# Tuning a minibinder against a cupin domain

A glutamate sits on a strand of this cupin domain from Pseudomonadota, a negative charge in a site that also holds leucines, a methionine and phenylalanines. We follow a 77-residue helical minibinder as it is mutated against that surface.

Target: MASYKHEVTTASSDVWQKLVTPEGEPAGFRMRGTLPTDPDGVELLMEHWDAGMTEPPHSHPGDDMTIVVEGRMAVQYYKRDANGKLQADGEPFVLEQGEVGYNKAGRIHDARYLADCKLAFVHSGPFGFTEES

Starting binder: SMTNKEELDELVAEARQAVAAGDDPEPVIRVLRKLGAFAKRTGIPIPVDDEELKKMTLDELDQKTIVAVKQLQRKVP

A model of the two together, with the target as the first chain:
């Protein structure tokens, strides 16, 4: 039986986890989420990012969707040229409150959090994160 | 021998089952201890303190476990 656990039934913020970077530094965000029994299931992360935080160009192994619940964020897509170097892929754009971004698996993108943001991040299949450079 | 990624994948599978149980903190505490030990062996700073775990609600334990998994998935190639 697939099982999804969402944030608890209370208004308490105690279940939000402050995160660190892979290098062990404070990441400037916190999250909570689900971990379904079916690894091919849909995973949900609720994220709170401080204004001014950024994520480097990266990709995920599954299709993902970012819903901006509060705040606003800028996104740049990237592609690799013939030498394997990252190049901008189109113009950067801003997701405003209530807007949704969708990334196919492997699509290289970054993020800039232009305000304090609360996001719902939806990922098909097991979560992963590949920093691209 | 098992790579770090293969070991993590097995721990994540255990975490999925523990969180799915839904009403018993003991399997969640067990896998969280394993995740903490794995993090220590691989140099990823995810502190797991047994005395603090005993004071946590099931929802807090679940979220600590889920987020620990995501942190490890970000770091382990």
């Amino acid at each position: 039986m697939a099982s999804y656990k969402h944030e608890v039934t209370t208004a308490s913020s105690d279940v939000w986890q402050k995160l660190v970077t892979p290098e062990g530094e404070p990441a400037g965000f916190r999250m909570r989420g689900t971990l379904p029994t079916d690894p091919d299931g849909v995973e949900l992360l609720m994220e709170h990012w401080d204004a001014g935080m950024t994520e480097p160009p990266h990709s995920h192994p599954g299709d993902d969707m970012t819903i901006v619940v509060e705040g606003r964020m800028a996104v740049q897509y990237y592609k690799r040229d013939a030498n394997g170097k990252l190049q901008a892929d189109g113009e950067p754009f801003v997701l405003e409150q209530g807007e949704v971004g969708y990334n196919k698996a492997g699509r290289i993108h970054d993020a800039r959090y232009l305000a304090d943001c609360k996001l719902a991040f939806v990922h098909s299949g097991p979560f992963g994160f590949t920093e691209e450079s | 021998s098992m790579t770090n990624k293969e070991e993590l994948d097995e721990l994540v599978a255990e975490a999925r089952q523990a969180v799915a149980a839904g009403d018993d903190p003991e399997p969640v505490i067990r896998v969280l201890r394993k995740l903490g030990a794995f993090a220590k062996r691989t140099g990823i700073p995810i502190p797991v303190d047994d005395e603090e775990l005993k004071k946590m609600t099931l929802d807090e334990l679940d979220q600590k476990t889920i987020v620990a998994v995501k942190q490890l998935q970000r770091k382990v190639p």

The glutamate is the target's Glu43. The binder approaches it with helices 1 and 4, which also meet target loops carrying Leu35 and Phe127. All structures and binding changes here come from computational prediction, not measurement. Each variant is made from the best design so far, called the template. Mutated residues always belong to the binder, and the partners they touch belong to the target.

## Q63R/K64A

On helix 4, Gln63 rests against Val15 and Arg32 and hydrogen-bonds to the Gly33 backbone, while Lys64 grazes Gln17. Relative to the template, Q63R/K64A makes the predicted interaction weaker. The binder shifts, Ala64 has no lasting contact, and Arg63 lies beside Arg32 without the backbone bond. Charge repulsion may contribute.

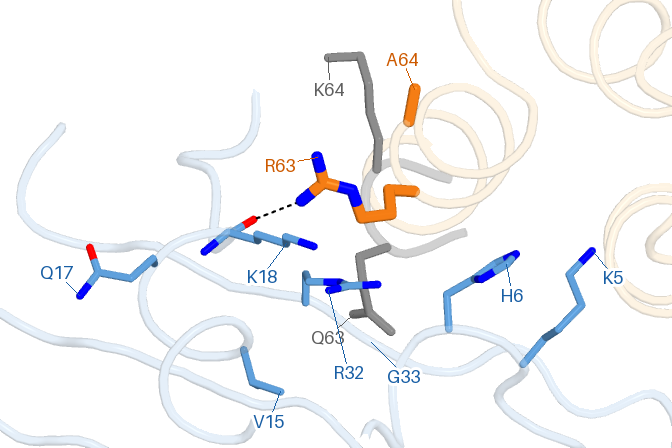
Q63R/K64A near target Arg32 and Gly33, with old side chains gray, new ones orange and target residues blue. The close-ups each come from a single predicted structure, whose polar contacts are dashed; the description keeps to bonds found in a majority of the models.

## Q63F/I66W

Gln63 changes again, together with Ile66, which lies along Gly33, Thr34 and Leu35. The pair pushes predicted binding sharply downward. No reliable placement emerges, perhaps because these aromatic rings are too bulky so near the target's backbone.

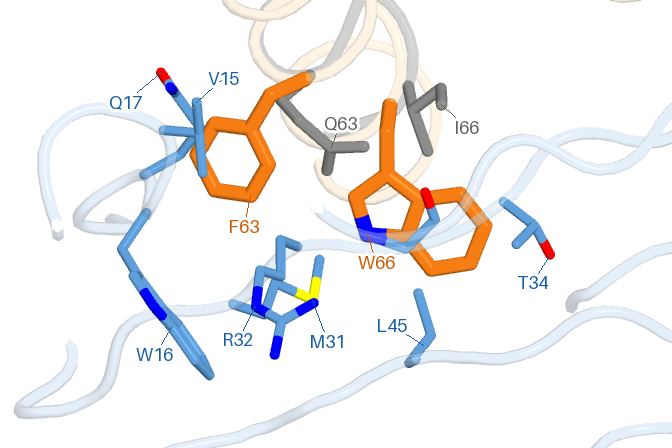
Q63F/I66W laid onto the earlier pose, by target Arg32, Gly33 and Thr34.

## N4P/D62E

Asn4 on helix 1 has no regular partner, and Asp62 on helix 4 forms a salt bridge with Lys5. This variant is predicted to bind better and becomes the template. Glu62 keeps the bridge, and Pro4 stays out of contact. In a shifted pose, binder Asp59 pairs with target Arg32, binder Pro47 meets target Glu23, and binder Glu60 leaves the like-charged target Asp14. Better charge matching may explain the gain, though neither mutation can be credited alone.

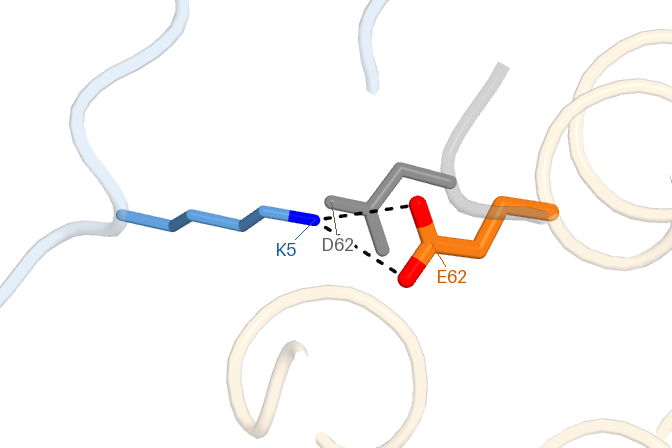
D62E beside target Lys5.

## V19I/T42V/V48I/T65M

Val19 on helix 1 brushes Lys5 and Leu35, while binder Thr42, Val48 and Thr65 lack steady partners. With these mutations, the modelled hold tightens, and all four enter the template. Only Ile19 makes contact, settling against Leu35. Elsewhere, binder Lys64 and Gln71 gain polar links to target Glu23 and Glu25, respectively. Isoleucine's extra carbon plausibly improves packing, but it is not tested alone.

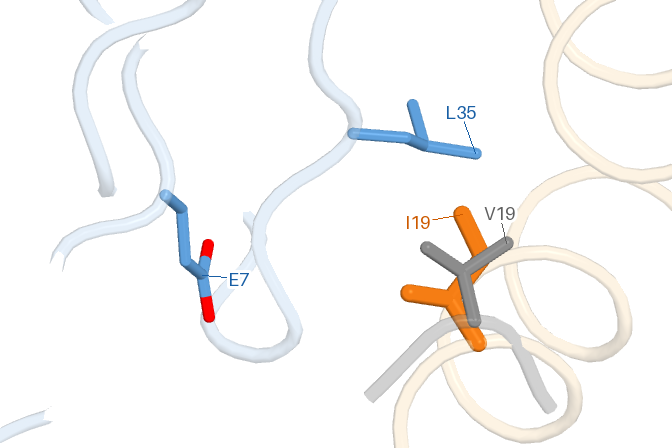
V19I near target Glu7 and Leu35.

## Q63Y

Gln63 still touches Arg32 and bonds to the Gly33 backbone. Compared with the template, Q63Y makes the computed interaction far weaker. Tyr63 bonds to the Lys18 backbone instead, and binder Asp59 loses its bridge to target Arg32. Glutamine's slim amide seems to fit where a ring does not.

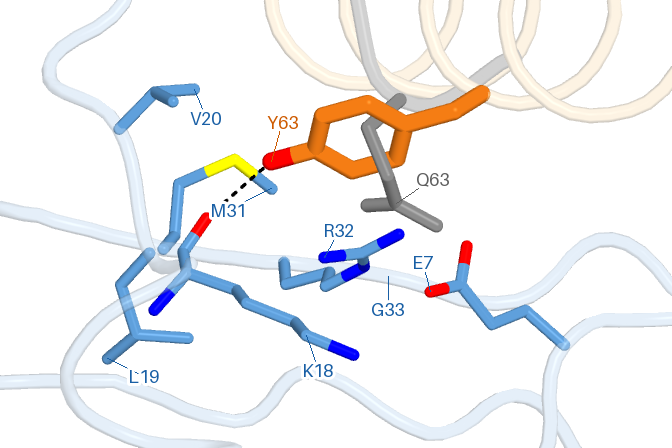
Q63Y among target Lys18, Arg32 and Gly33.

## A15G

Ala15 on helix 1 only skims Leu35. A15G leaves predicted binding about where it was, so the template stays. Gly15 skims the same residue, suggesting that the methyl group adds little.

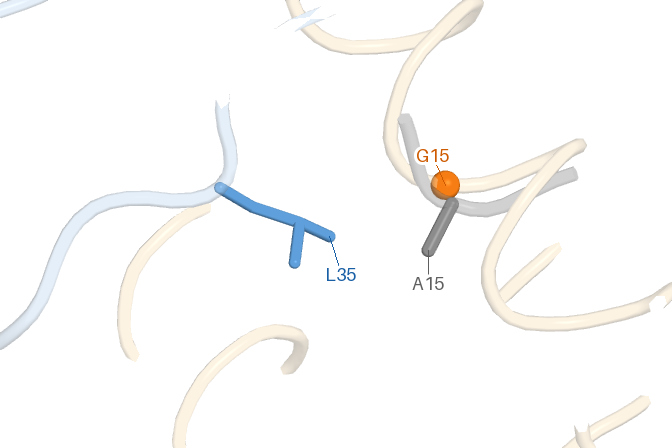
A15G beside target Leu35.

## V12A/I19R/I66K/K75R

Ile19 and Ile66 press against Leu35, Val12 grazes it, and Lys75 pairs with Glu25. This variant is expected to bind far worse. It has no trustworthy pose, so we can only suspect that surrounding a leucine with charges in place of isoleucines is costly.

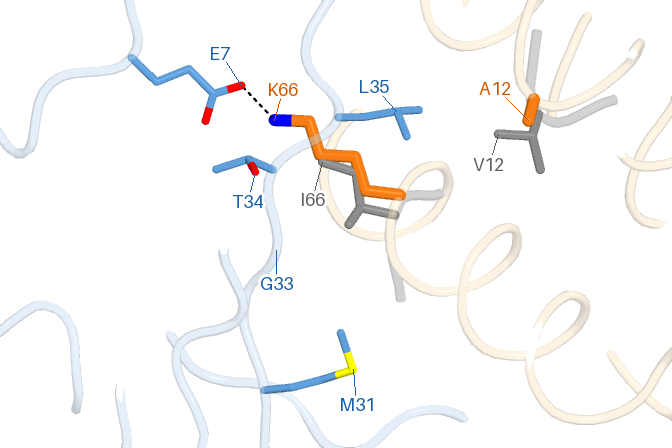
I66K and V12A near target Gly33, Thr34 and Leu35.

## A15I/R16H/Q71K/R74P

Arg16 on helix 1 lies along the Leu35 loop, bonds to the Pro36 backbone and pairs with Glu43. Ala15 skims Leu35, Gln71 bonds to Glu23 and Glu25, and Arg74 meets Glu55, Phe127 and Phe129. With these mutations, the predicted hold loosens greatly. The binder moves: Ile15 reaches Leu35, Lys71 keeps the Glu23 bond, Pro74 touches Gly128, and His16 retains only Thr37. Both the lost arginine contacts and a proline within helix 4 could hurt.

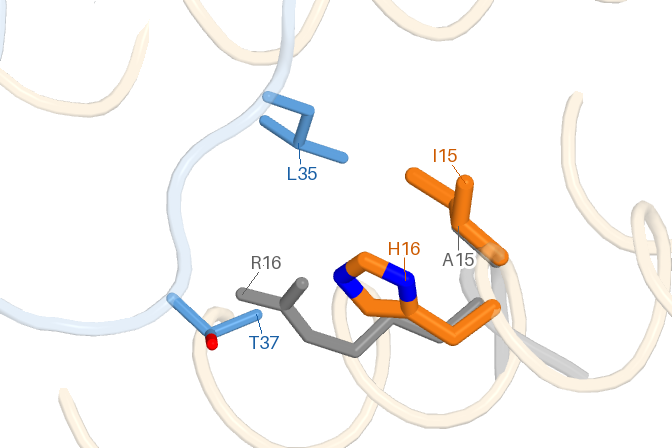
R16H and A15I by target Leu35 and Thr37, with the old binder laid onto the new pose.

## P47N

Pro47, in a binder loop, leans on Glu23. Relative to the template, P47N makes the modelled interaction neither clearly stronger nor weaker, and it is not kept. Asn47 hardly reaches Glu23, so this contact seems dispensable.

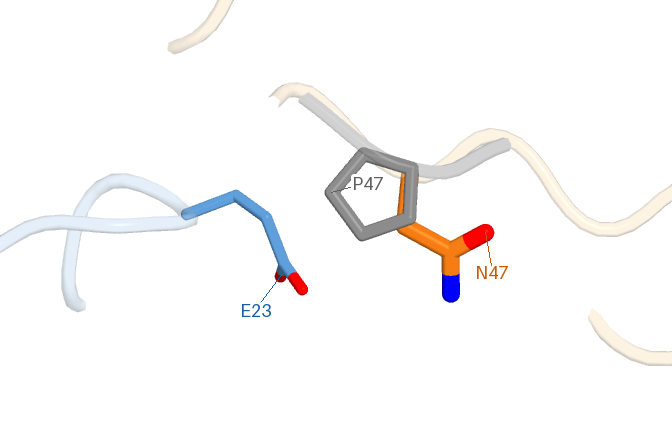
P47N beside target Glu23.

## A15V/R16Y/P47A/Q71M

Ala15 and Arg16 face the Leu35 loop, while Pro47 and Gln71 touch Glu23. The combination drives predicted binding steeply down. Tyr16 covers the loop and hydrogen-bonds to Glu43, Val15 grazes Leu35, and the Ala47 backbone bonds to Glu23. However, tyrosine cannot supply arginine's salt bridge, and Met71 drops glutamine's hydrogen bonds. Either loss may matter.

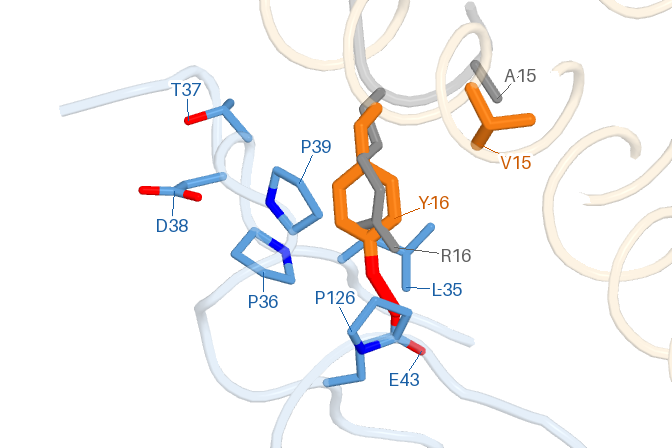
R16Y and A15V near target Leu35, Pro36 and Glu43.

## A15V/R16Y/K64L/Q73L

The same helix 1 mutations now accompany changes at Lys64, which pairs with Glu23, and Gln73, which touches Phe127 and bonds to its backbone. This variant is predicted to bind much worse. Without a dependable pose the cause stays open, though Arg16 is again missing.

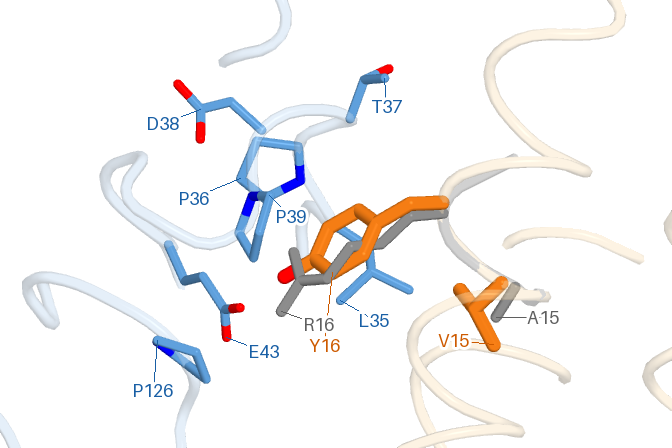
R16Y and A15V laid onto the earlier pose, near target Leu35 and Glu43.

## R16D/V67F/K70R/K75R

Arg16 and Lys70 both pair with Glu43, Val67 contacts Val20, Pro22 and Met31, and Lys75 bridges to Glu25. With this set, the computed grip slackens greatly. In a shifted pose, Arg70 keeps Glu43 and Phe67 keeps Pro22 and Met31, but Asp16 moves to Ser3 and Arg75 disengages. An acid at position 16 probably suits Glu43 poorly.

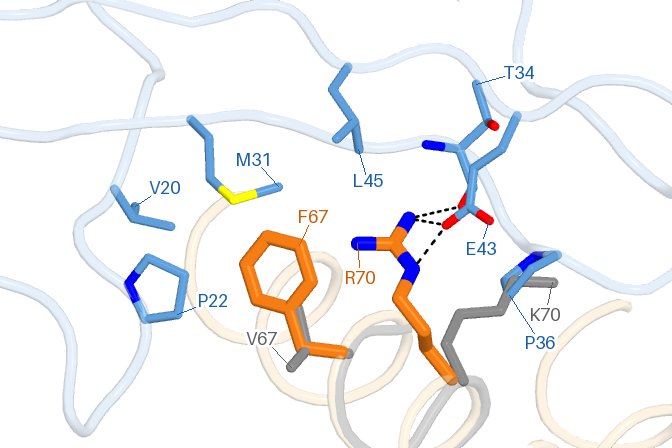
K70R and V67F by target Met31 and Glu43, with the old binder laid onto the new pose.

## K70L

Lys70 on helix 4 stretches across Met31, Leu45 and Phe127 to pair with Glu43. Against the template, K70L makes the predicted interaction far weaker. Leu70 keeps those nonpolar contacts, but the salt bridge disappears and the binder shifts. Because this mutation stands alone, it is good evidence that the position needs charge as well as packing.

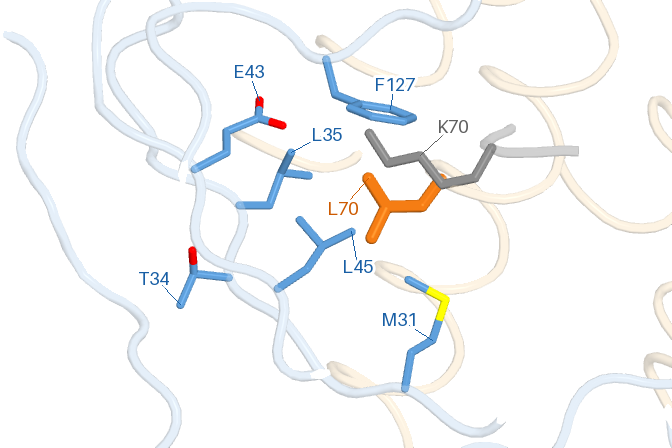
K70L among target Met31, Glu43, Leu45 and Phe127.

## R74E

Arg74, late in helix 4, pairs with Glu55 and rests on Phe127 and Phe129. R74E pushes predicted binding upward and joins the template. Glu74 keeps only Phe129, while binder Lys70 gains a bond to the target's Thr34 backbone. That bond may help, but the contacts do not clearly explain why giving up a salt bridge pays.

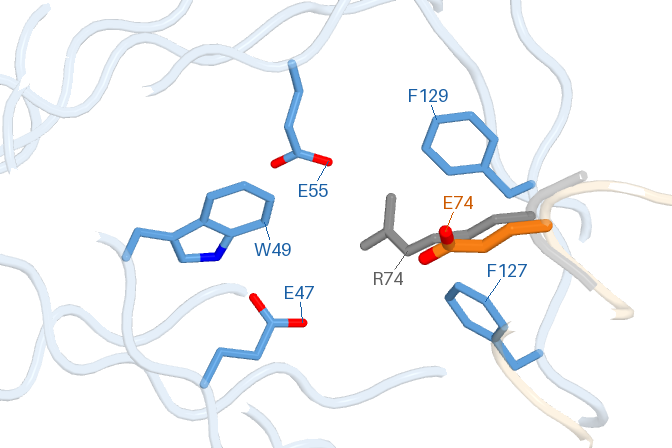
R74E near target Glu55, Phe127 and Phe129.

## Q71T/E74L

Gln71 bonds to the Glu23 backbone, and Glu74 touches Phe129. This variant is expected to bind worse. Leu74 reaches both Phe127 and Phe129, but Thr71 loses the backbone bond, and binder Lys70 loses its bond to target Thr34. Extra nonpolar contact apparently fails to compensate.

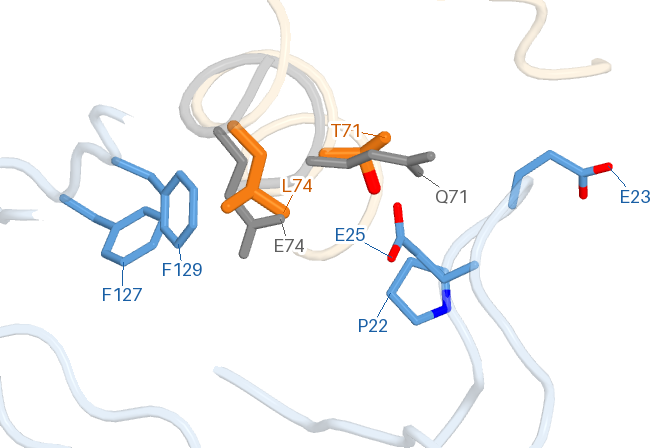
Q71T/E74L near target Glu23, Phe127 and Phe129.

## E74D

This mutation shortens Glu74, which lies against Phe129, by one carbon. With E74D, the modelled hold loosens greatly. Asp74 has no stable contact despite carrying the same charge, which suggests that reach matters here.

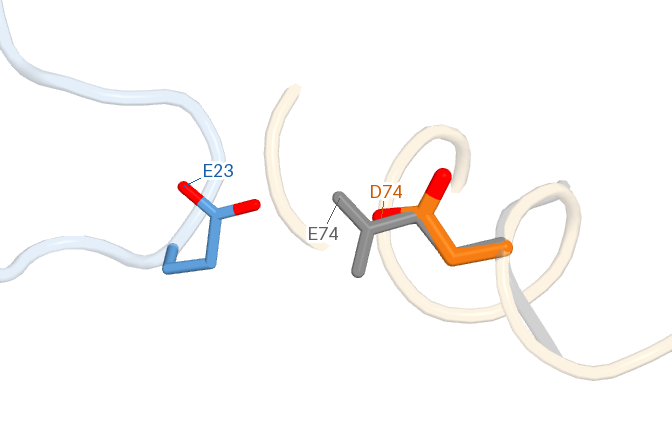
E74D with target Glu23, the old binder laid onto the new pose.

## P45K/V67I/K70R/Q71E

Pro45 grazes Glu23, Val67 touches Pro22 and Met31, Lys70 bridges to Glu43, and Gln71 bonds to Glu23. Relative to the template, these mutations make the predicted interaction far weaker. The binder shifts, leaving Lys45, Ile67 and Glu71 without steady partners. Arg70 holds Glu43, but binder Arg16 loses it. The larger Arg70 may displace Arg16, and the target's acidic loop may repel Glu71.

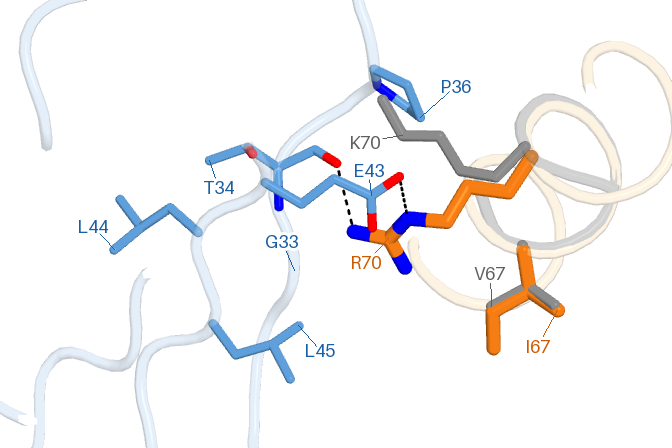
K70R and V67I by target Thr34, Pro36 and Glu43, with the old binder laid onto the new pose.

## The resulting design

The best design carries N4P/V19I/T42V/V48I/D62E/T65M/R74E. It is predicted to bind far better than the start, with a confidently modelled interface.

Final binder: SMTPKEELDELVAEARQAIAAGDDPEPVIRVLRKLGAFAKRVGIPIPIDDEELKKMTLDELEQKMIVAVKQLQEKVP

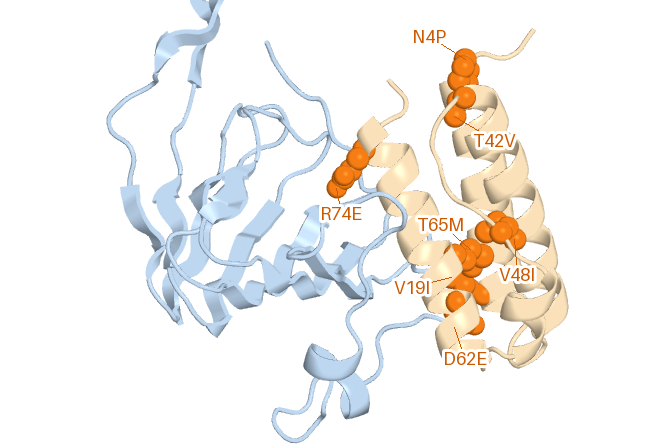
The final complex, with the target pale blue, the binder pale orange and side chains that differ from the start as orange spheres.

## What this target wants

The predictions favor positive side chains converging on target Glu43, namely binder Arg16 and Lys70. The evidence for Lys70 is direct, whereas Arg16 is only replaced alongside other mutations. They also favor aliphatic residues, Ile19 and Ile66, against target Leu35, and a slim Gln63 bonded to the target's Gly33 backbone.

Around this core, the favored binder sets Asp59 against Arg32, Val67 against Pro22 and Met31, and Gln71 and Lys75 against the target's acidic loop. At binder position 74, glutamate reaching target Phe129 fares best, while positions 15 and 47 tolerate glycine and asparagine, respectively.

The predictions argue against removing either charge near Glu43, placing aromatic rings or arginine at position 63, and shortening Glu74. With less certainty, they also disfavor adding charges around target Leu35.